The binder covers a surface of the nucleoid-associated protein AQUSIP_14800 where helical segments lie beside two strands and the loop that joins them. It is a nanobody, whose three binding loops, CDR1, CDR2 and CDR3, extend from a supporting framework.

Target: MNKPTNDKIGLNEIMKRAQEMQKKLQDIQKQVAEMEITGQSGGGVVKIVMTGQHYAKKVTLDPNLLKEDKSIIEDLIAAAINDATDKIERSLRDKMGGLAGMKMPDGLGDLPK

Starting nanobody: QVQLQESGGGLVQAGGSLRLSCAASGYDVSKRDVGWYRQAPGKEREFVAAIFSNGRTHYADSVKGRFTISRDNAKNTVYLQMNSLKPEDTAVYYCAALGRVGGRMLFYWGQGTQVTVSS

Here is the predicted structure of the unmutated complex.
């Protein structure tokens, strides 16, 4: 397949595709900041809601868990955080997979952040 | 090295019973959260039942009254008694034990045992 060389239409198309990629990256970043993932442990006796940027929004503990030894509570909280983290990472992989379908034009180089 | 070995799966008619076993080595089943999870084809792994170090148990709503988790500390084994089985219970059942992996609190997982409930 021949590429256009040194013409206005080919250069404009390269710039358009680069801008579309940047826009898609920005949309993904916004989606990540707004998404809410619930991690849990002990069958839901600990639930932690986190954003895609790993900020905690809410922690919920079953009232009966408060009767348990401190170490049980602490372990379950750690496990719920890690469960949320794993789920966030899977969701990010899926979103970035959609980005991989975009073709980067030759000659433009790296995408802006 | 922590090793979890499930057994007791198989084919059973609806309304029947099975007992799953999770034999642990390199891990004390009385120490932290140990439980059962299941995964049907094309679905995410879901919680079934757990037993804490203090003996308290917890169950998914879908199995309450039908399934019972228990622990035999002398045999270092956790059991899942499954009664009144339904086709919806068909899944690979995994034993999971809470512990430290590389400094992080995570679950160790067994290889799984298939449970198939025919109507």
């Amino acid at each position: 397949m021949n590429k256009p060389t040194n013409d206005k239409i080919g250069l404009n198309e390269i710039m358009k595709r680069a801008q579309e990629m940047q826009k898609k990256l920005q949309d993904i970043q916004k989606q990540v900041a707004e998404m809410e993932i619930t991690g849990q442990s002990g069958g839901g006796v600990v639930k932690i809601v986190m954003t895609g940027q790993h900020y905690a929004k809410k922690v919920t503990l079953d009232p009966n868990l408060l009767k348990e030894d401190k170490s049980i509570i602490e372990d379950l909280i750690a496990a719920a955080i890690n469960d949320a983290t794993d789920k966030i990472e899977r969701s990010l992989r899926d979103k970035m997979g959609g980005l991989a379908g975009m073709k980067m034009p030759d000659g433009l180089g790296d995408l802006p952040k | 090295q922590v090793q979890l070995q499930e057994s007791g799966g198989g084919l059973v008619q609806a309304g029947g019973s099975l007992r799953l076993s999770c034999a642990a080595s390199g891990y004390d089943v009385s120490k932290r959260d140990v439980g059962w999870y299941r995964q049907a084809p094309g679905k995410e792994r879901e919680f079934v039942a757990a037993i804490f170090s203090n003996g308290r148990t917890h169950y998914a709503d879908s199995v309450k009254g039908r399934f019972t988790i228990s622990r035999d500390n002398a045999k270092n084994t956790v059991y899942l008694q499954m009664n009144s089985l339904k086709p919806e219970d068909t899944a690979v059942y995994y034993c999971a034990a809470l512990g430290r992996v590389g400094g992080r609190m995570l679950f160790y997982w067994g290889q799984g045992t298939q449970v198939t409930v025919s109507s």

Residues are numbered sequentially along each chain, with no antibody numbering scheme. Each step makes one swap in the nanobody and compares the variant with the running best, initially the starting design. All structures and binding outcomes here are computed predictions, not measurements.

Q: What is swapping Arg32 to Tyr in CDR1 likely to do to binding?

A: Likely diminish it. Arg32 rests against the target's Asp75 and forms a salt bridge with it, whereas the tyrosine variant cannot be placed reliably on the target. Tyrosine is neutral, so losing the charge pair is a plausible cause. Arg32 stays.

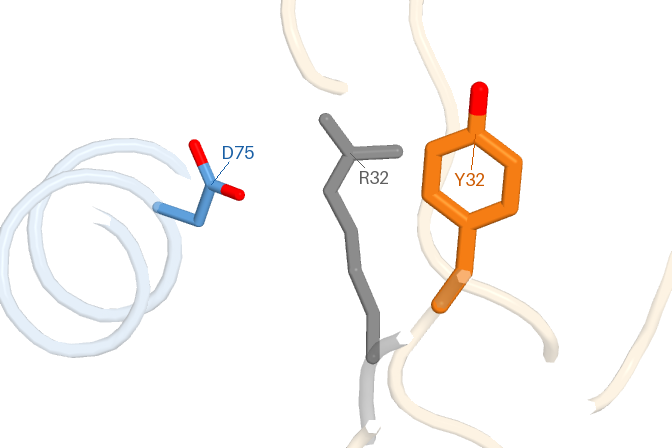
Arg32 to Tyr beside the target's Asp75, with the old side chain gray, the new one orange and target residues blue. The close-ups each come from a single predicted structure, whose polar contacts are dashed; the text counts only contacts that most of the models share.

Q: With Phe52 to Gln in CDR2, is the variant a stronger binder than the running best, or a weaker one?

A: A weaker one, by prediction. Phe52 lies against the target's Val45 and Leu76, and with glutamine no dependable binding arrangement emerges. A polar amide probably covers these hydrophobic side chains less well than an aromatic ring. Phe52 is kept.

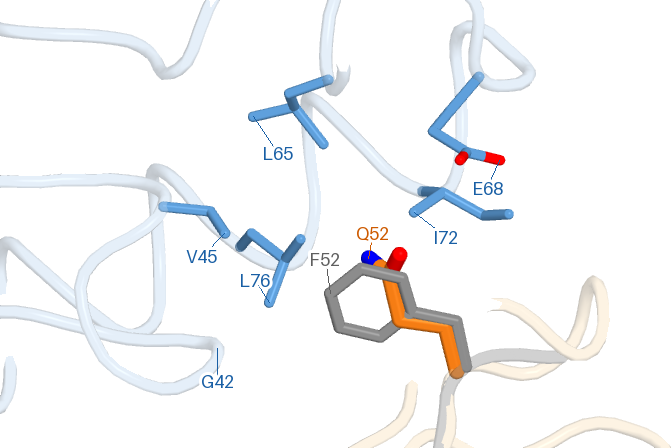
Phe52 to Gln, laid onto the earlier design's pose, with target residues including Val45, Leu65 and Leu76.

Q: Does swapping Arg56 to Trp in CDR2 sacrifice binding strength?

A: No, predicted strength improves. Arginine's salt bridge to the target's Glu68 gives way to an indole ring lying against Val45, Asp62, Asn64 and Leu65. The binder's Ser53 and Asn54 also gain hydrogen bonds to Glu68. Broader packing and these bonds seem to outweigh the lost charge pair, and Trp56 enters the running best.

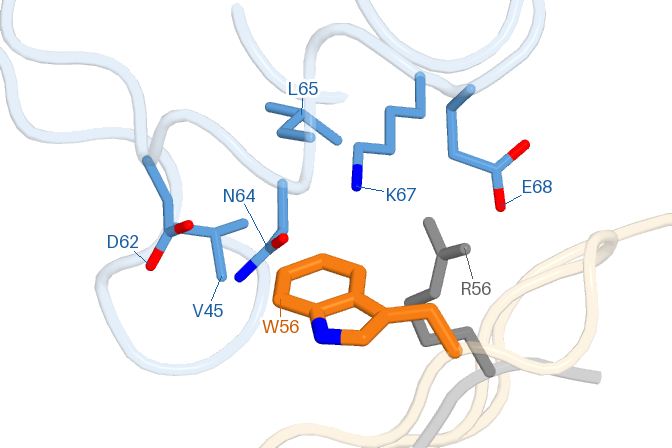
Arg56 to Trp among the target's Val45, Asp62, Asn64, Leu65, Lys67 and Glu68.

Q: Would Lys31 to Arg in CDR1 be preferred over the running best for engaging the target?

A: No; neither is predicted to bind better. Both side chains merely graze the target's Ile72, so exchanging one positive residue for another probably changes little. Lys31 remains.

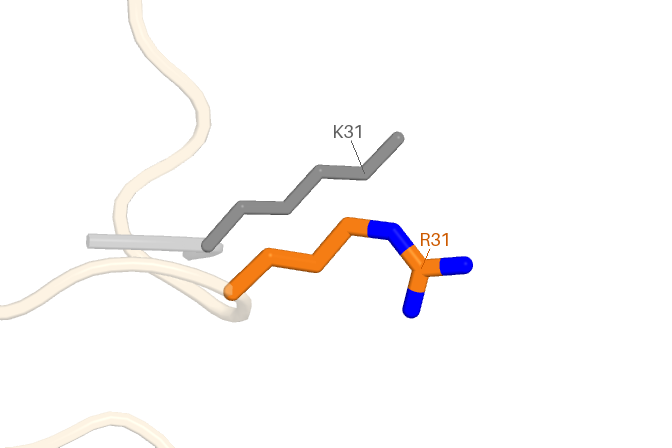
Lys31 to Arg, with no target residue near enough to be drawn.

Q: How is Phe52 to Glu likely to affect binding?

A: It is likely to diminish it greatly. In the running best, this CDR2 ring touches the target's Val45, Glu68 and Leu76; the variant has no trustworthy placement. Glutamate would put a negative charge against hydrophobic surface and near Glu68, which may explain the size of the loss. The swap is dropped.

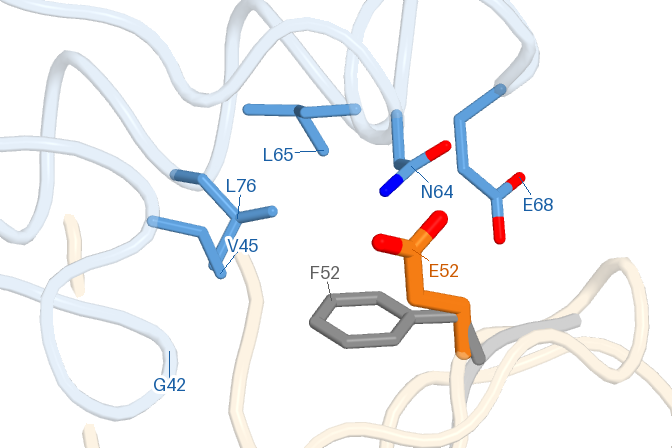
Phe52 to Glu, laid onto the earlier design's pose, near the target's Val45, Glu68 and Leu76.

Q: Which better describes the Phe52 to Arg variant: a stronger binder than the running best, or a weaker one?

A: A far weaker one, in the prediction. The ring that meets the target's Val45, Glu68 and Leu76 is again gone, and the complex is again uncertain. Since an amide and both charges all fare worse, the site appears to need a hydrophobic group. Phe52 stays.

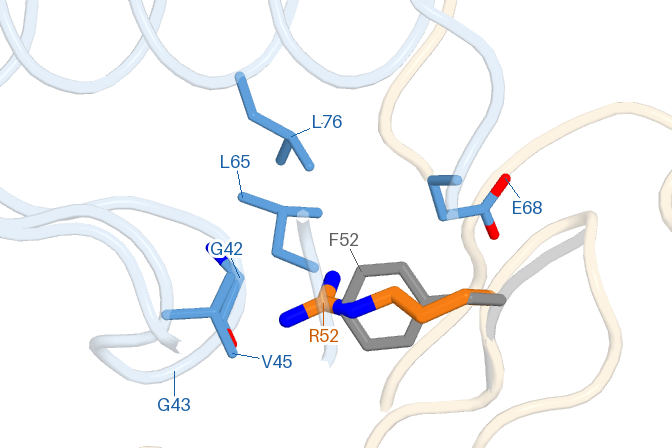
Phe52 to Arg, laid onto the earlier design's pose, near the target's Val45, Glu68 and Leu76.

Q: Does Trp56 to Phe in CDR2 sacrifice binding strength?

A: No, computed strength is preserved. Tryptophan touches the target's Val45, Asp62, Asn64 and Leu65, and phenylalanine reaches all but Leu65. A smaller aromatic ring seems sufficient, but with no clear gain the running best keeps Trp56.

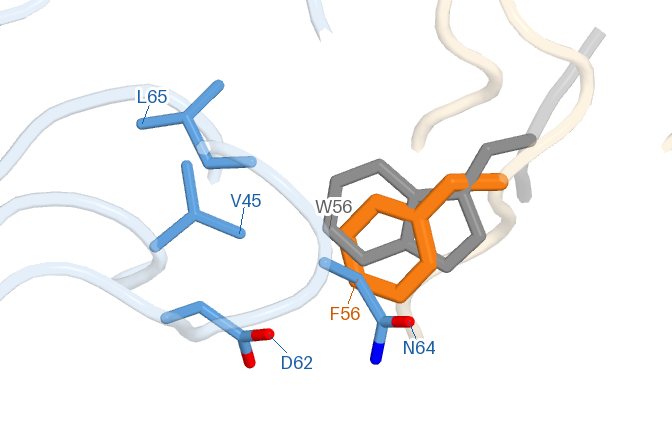
Trp56 to Phe beside the target's Val45, Asp62, Asn64 and Leu65.

Q: Would Asn54 to Asp in CDR2 be preferred over the running best?

A: No, the running best is expected to bind far better. Asn54 sits against the target's Glu68 and makes a backbone hydrogen bond to it; the variant's position on the target is unresolved. Aspartate has nearly the same shape as asparagine, which points to charge repulsion from Glu68. The swap is discarded.

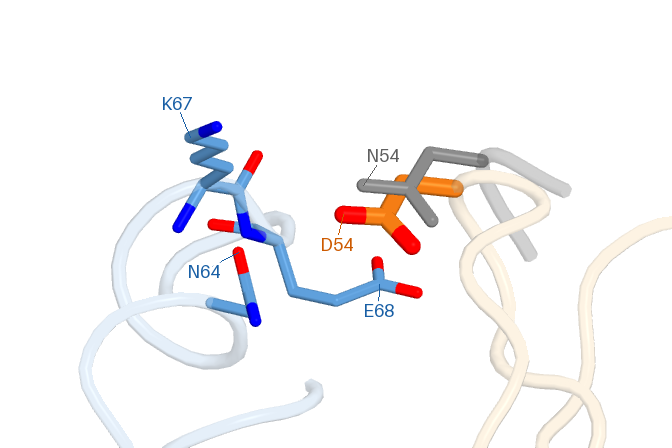
Asn54 to Asp, laid onto the earlier design's pose, with the target's Asn64, Lys67 and Glu68.

Q: What is Met105 to Lys in CDR3 likely to do to binding?

A: Likely diminish it. Met105 lies along a target helix at Asp75, Ala78 and Ala79, with a backbone hydrogen bond to Asn82. Lysine holds no lasting contact, and the binder's Leu98 loses touch with Ala79. The alanine surface probably suits an uncharged chain, even with Asp75 nearby. Met105 is retained.

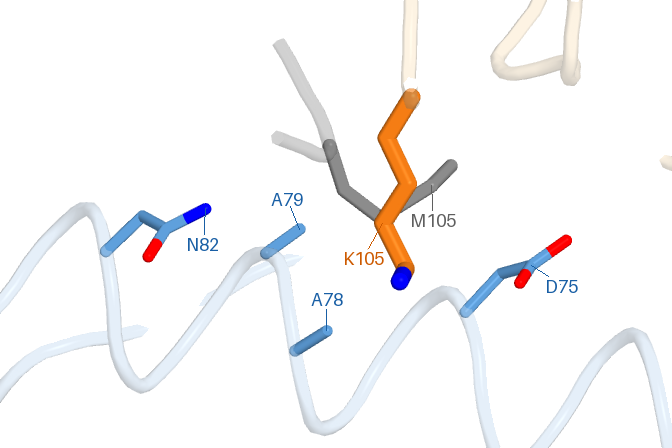
Met105 to Lys with the target's Asp75, Ala78, Ala79 and Asn82.

Q: Does Asn54 to Leu in CDR2 give a stronger binder than the running best, or a weaker one?

A: A stronger binder, as modelled. Leucine keeps the contact and backbone hydrogen bond with the target's Glu68 and also reaches Lys67, perhaps covering the hydrocarbon stems of these charged residues. The binder's Trp56 gains a hydrogen bond to Glu68, while Phe52 stops touching that glutamate and Ser53 loses its side-chain bond to it. Leu54 is carried forward.

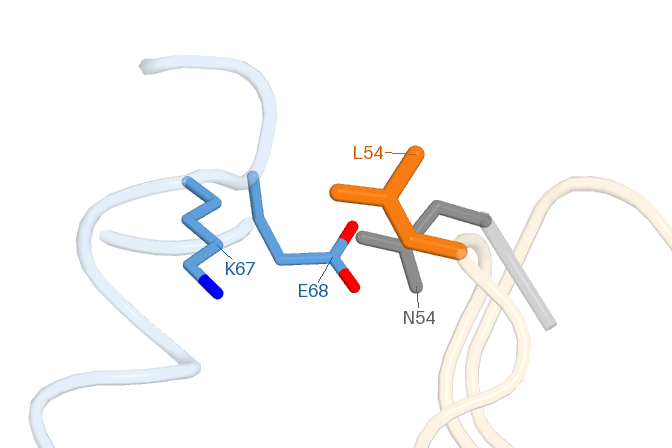
Asn54 to Leu beside the target's Lys67 and Glu68.

Q: Does Leu98 to Met in CDR3 cost binding strength?

A: No, predicted strength holds. Leucine touches the target's Leu76 and Ala79, while methionine touches Asp75 and Leu76. Either hydrophobic chain seems to cover this helix about equally well, and Leu98 stays.

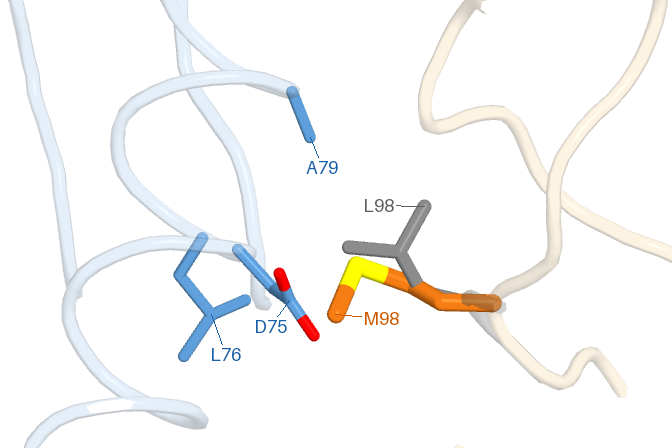
Leu98 to Met with the target's Asp75, Leu76 and Ala79.

Q: Would the Trp56 to Asn variant be preferred for engaging the target?

A: No, the running best is predicted to bind better. Asparagine still hydrogen-bonds to the target's Glu68 and rests against it, but gives up the ring's packing with Val45, Asn64 and Leu65. The binder's Leu54 also loses contact with the target's Lys67. New contacts from the binder's Phe52, Ser53 and Leu98 apparently cannot replace the aromatic surface. Trp56 remains.

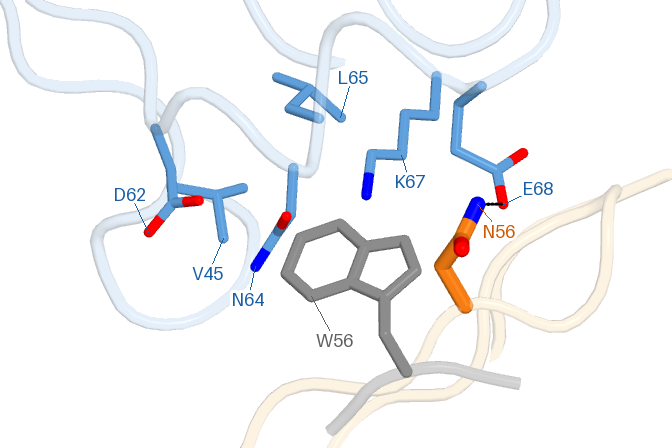
Trp56 to Asn among target residues including Val45, Asn64, Leu65 and Glu68.

Q: What is Ser53 to Arg in CDR2 likely to do to binding?

A: Likely nothing. Arginine keeps serine's backbone hydrogen bond to the target's Glu68, adds salt bridges to Glu68 and Asp69, and leans on Ile72. These contacts do not explain the lack of gain, though exposed salt bridges often contribute little. Ser53 is kept.

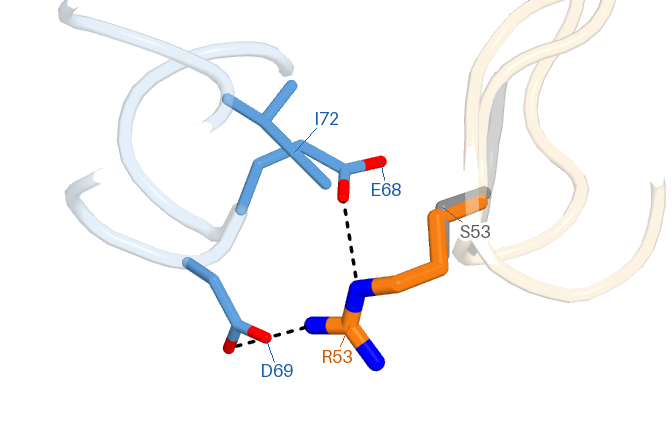
Ser53 to Arg beside the target's Glu68, Asp69 and Ile72.

Q: Is the variant with Phe107 to Tyr in CDR3 a stronger binder than the running best, or a weaker one?

A: A stronger binder, by prediction. Phenylalanine has no consistent target contact, whereas tyrosine hydrogen-bonds to the backbone of the target's Gly42. The added hydroxyl plausibly ties CDR3 to this glycine loop. Elsewhere, the binder's Arg32 and Leu98 gain packing with the target's Asp75, as does Leu106 with Asn82. The binder's Phe47 and Leu98 lose contact with the target's Gly42 and Ala79, respectively. Tyr107 joins the running best.

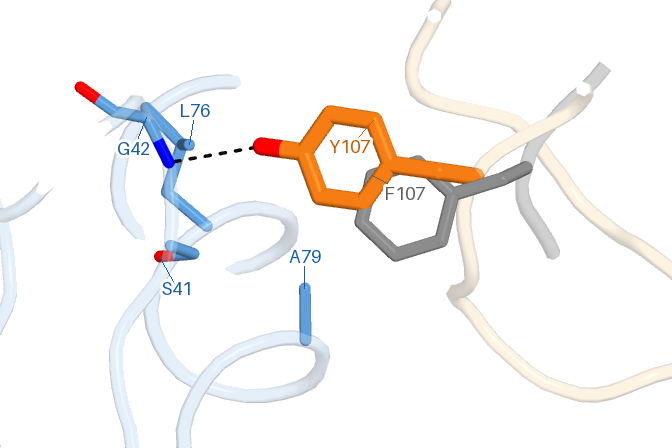
Phe107 to Tyr with the target's Ser41, Gly42, Leu76 and Ala79.

Q: Does Leu106 to Glu in CDR3 sacrifice binding strength?

A: No, modelled strength is preserved. Leucine's contact with the target's Asn82 disappears, and glutamate sits near the target's similarly charged Asp86. The contacts would suggest a loss and leave this tie unexplained. Leu106 stays.

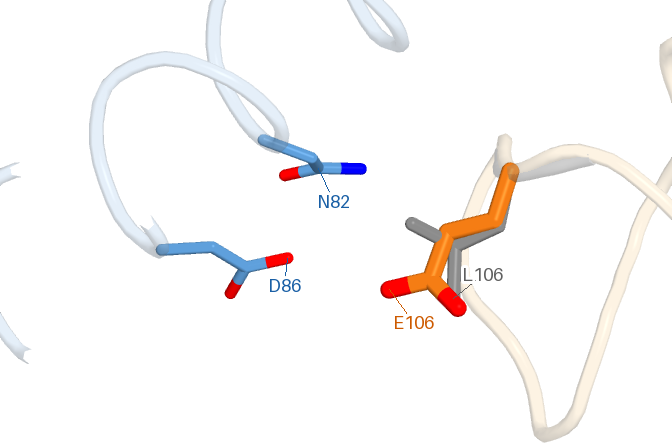
Leu106 to Glu near the target's Asn82 and Asp86.

Q: Would Tyr107 to Arg in CDR3 be preferred over the running best?

A: No, the running best is expected to bind better. Arginine loses the hydrogen bond to the target's Gly42 backbone and only brushes Gln40 and Ser41. A flexible chain may position a hydrogen-bond donor less well than a rigid ring does. Tyr107 is retained.

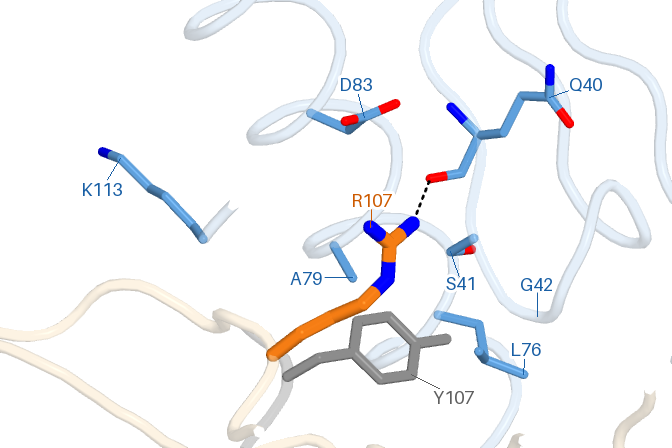
Tyr107 to Arg among target residues including Gln40, Ser41 and Gly42.

Q: What is Leu106 to Tyr likely to do to binding?

A: Likely nothing. Tyrosine keeps this CDR3 position's contact with the target's Asn82 and adds packing and a hydrogen bond with Asp86. Since leucine, glutamate and tyrosine fare alike, the side chain here seems to matter little. The running best is unchanged.

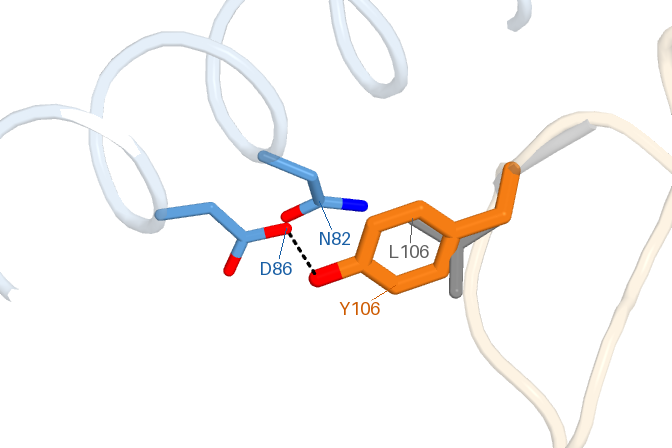
Leu106 to Tyr near the target's Asn82 and Asp86.

Q: Which better describes the variant with Met105 to Arg in CDR3: a stronger binder than the running best, or a weaker one?

A: A weaker one, as computed. Arginine retains methionine's contacts with the target's Asp75, Ala78, Ala79 and Asn82 and adds a salt bridge to Asp75. The binder's Trp56 and Leu98 gain packing, while its Arg32 loses packing with Asp75. The contacts give no clear cause, but the lysine result also suggests that positive charge fits poorly over the alanines. Met105 stays.

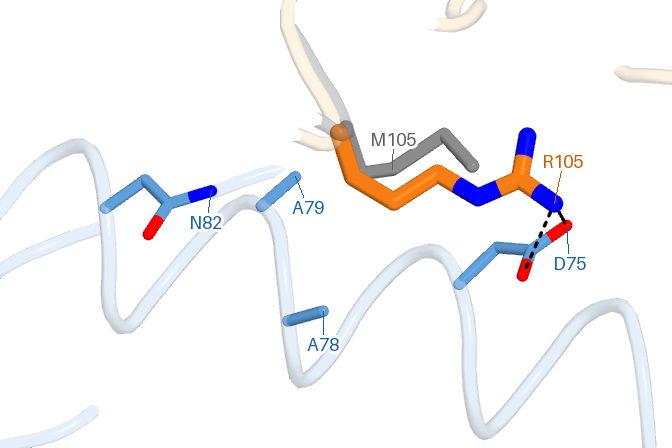
Met105 to Arg with the target's Asp75, Ala78, Ala79 and Asn82.

Q: Does Leu54 to Ser in CDR2 sacrifice binding strength?

A: No, predicted strength is preserved. Serine gives up packing with the target's Lys67 and Glu68, but keeps the backbone hydrogen bond to Glu68 and adds one from its hydroxyl. The binder's Ser53 and Trp56 lose their bonds to Glu68 and gain contact with the target's Ile72 and Asp62, respectively. These exchanges may balance out, so a hydrophobic side chain does not appear essential here. Leu54 remains.

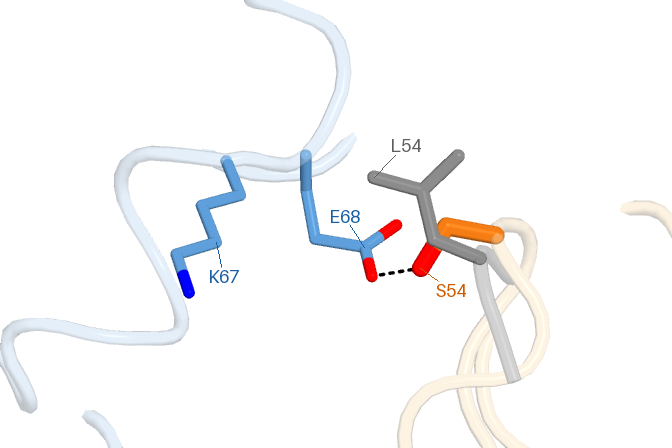
Leu54 to Ser beside the target's Lys67 and Glu68.

The overall best design combines Arg56 to Trp, Asn54 to Leu and Phe107 to Tyr. It is predicted to bind far better than the starting nanobody, with a confidently modelled interface.

Final nanobody: QVQLQESGGGLVQAGGSLRLSCAASGYDVSKRDVGWYRQAPGKEREFVAAIFSLGWTHYADSVKGRFTISRDNAKNTVYLQMNSLKPEDTAVYYCAALGRVGGRMLYYWGQGTQVTVSS

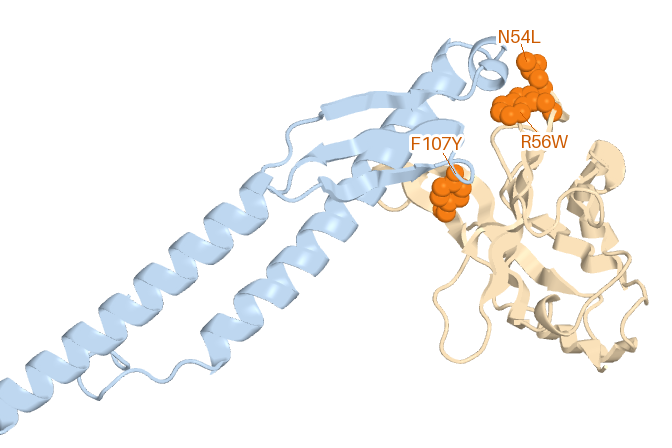
The whole final complex, with the target pale blue, the binder pale orange and the changed side chains Leu54, Trp56 and Tyr107 as orange spheres.

Against this target, the predictions favor aromatic packing from CDR2: Phe52 over the target's Val45 and Leu76, and tryptophan or phenylalanine at binder position 56 against Val45 and Asn64. Binder position 54 does best with leucine or serine, its backbone bonded to the target's Glu68. Along the target's helix, the favored arrangement pairs the binder's Arg32 with Asp75, lays Met105 over Ala78 and Ala79, and puts leucine or methionine at position 98 against Leu76. At binder position 107, tyrosine supplies a hydrogen bond to the target's glycine loop. Binder positions 31, 53 and 106 tolerate the swaps tried without benefiting from them.

In the binder, the predictions argue most strongly against either charge at 52 and aspartate at 54. They also disfavor glutamine at 52, arginine or asparagine at 56, tyrosine at 32, and positive charge at 105 or 107. Although this target surface carries several acidic residues, an added salt bridge brings no predicted gain in these steps, while close packing and well-placed hydrogen bonds accompany the improvements.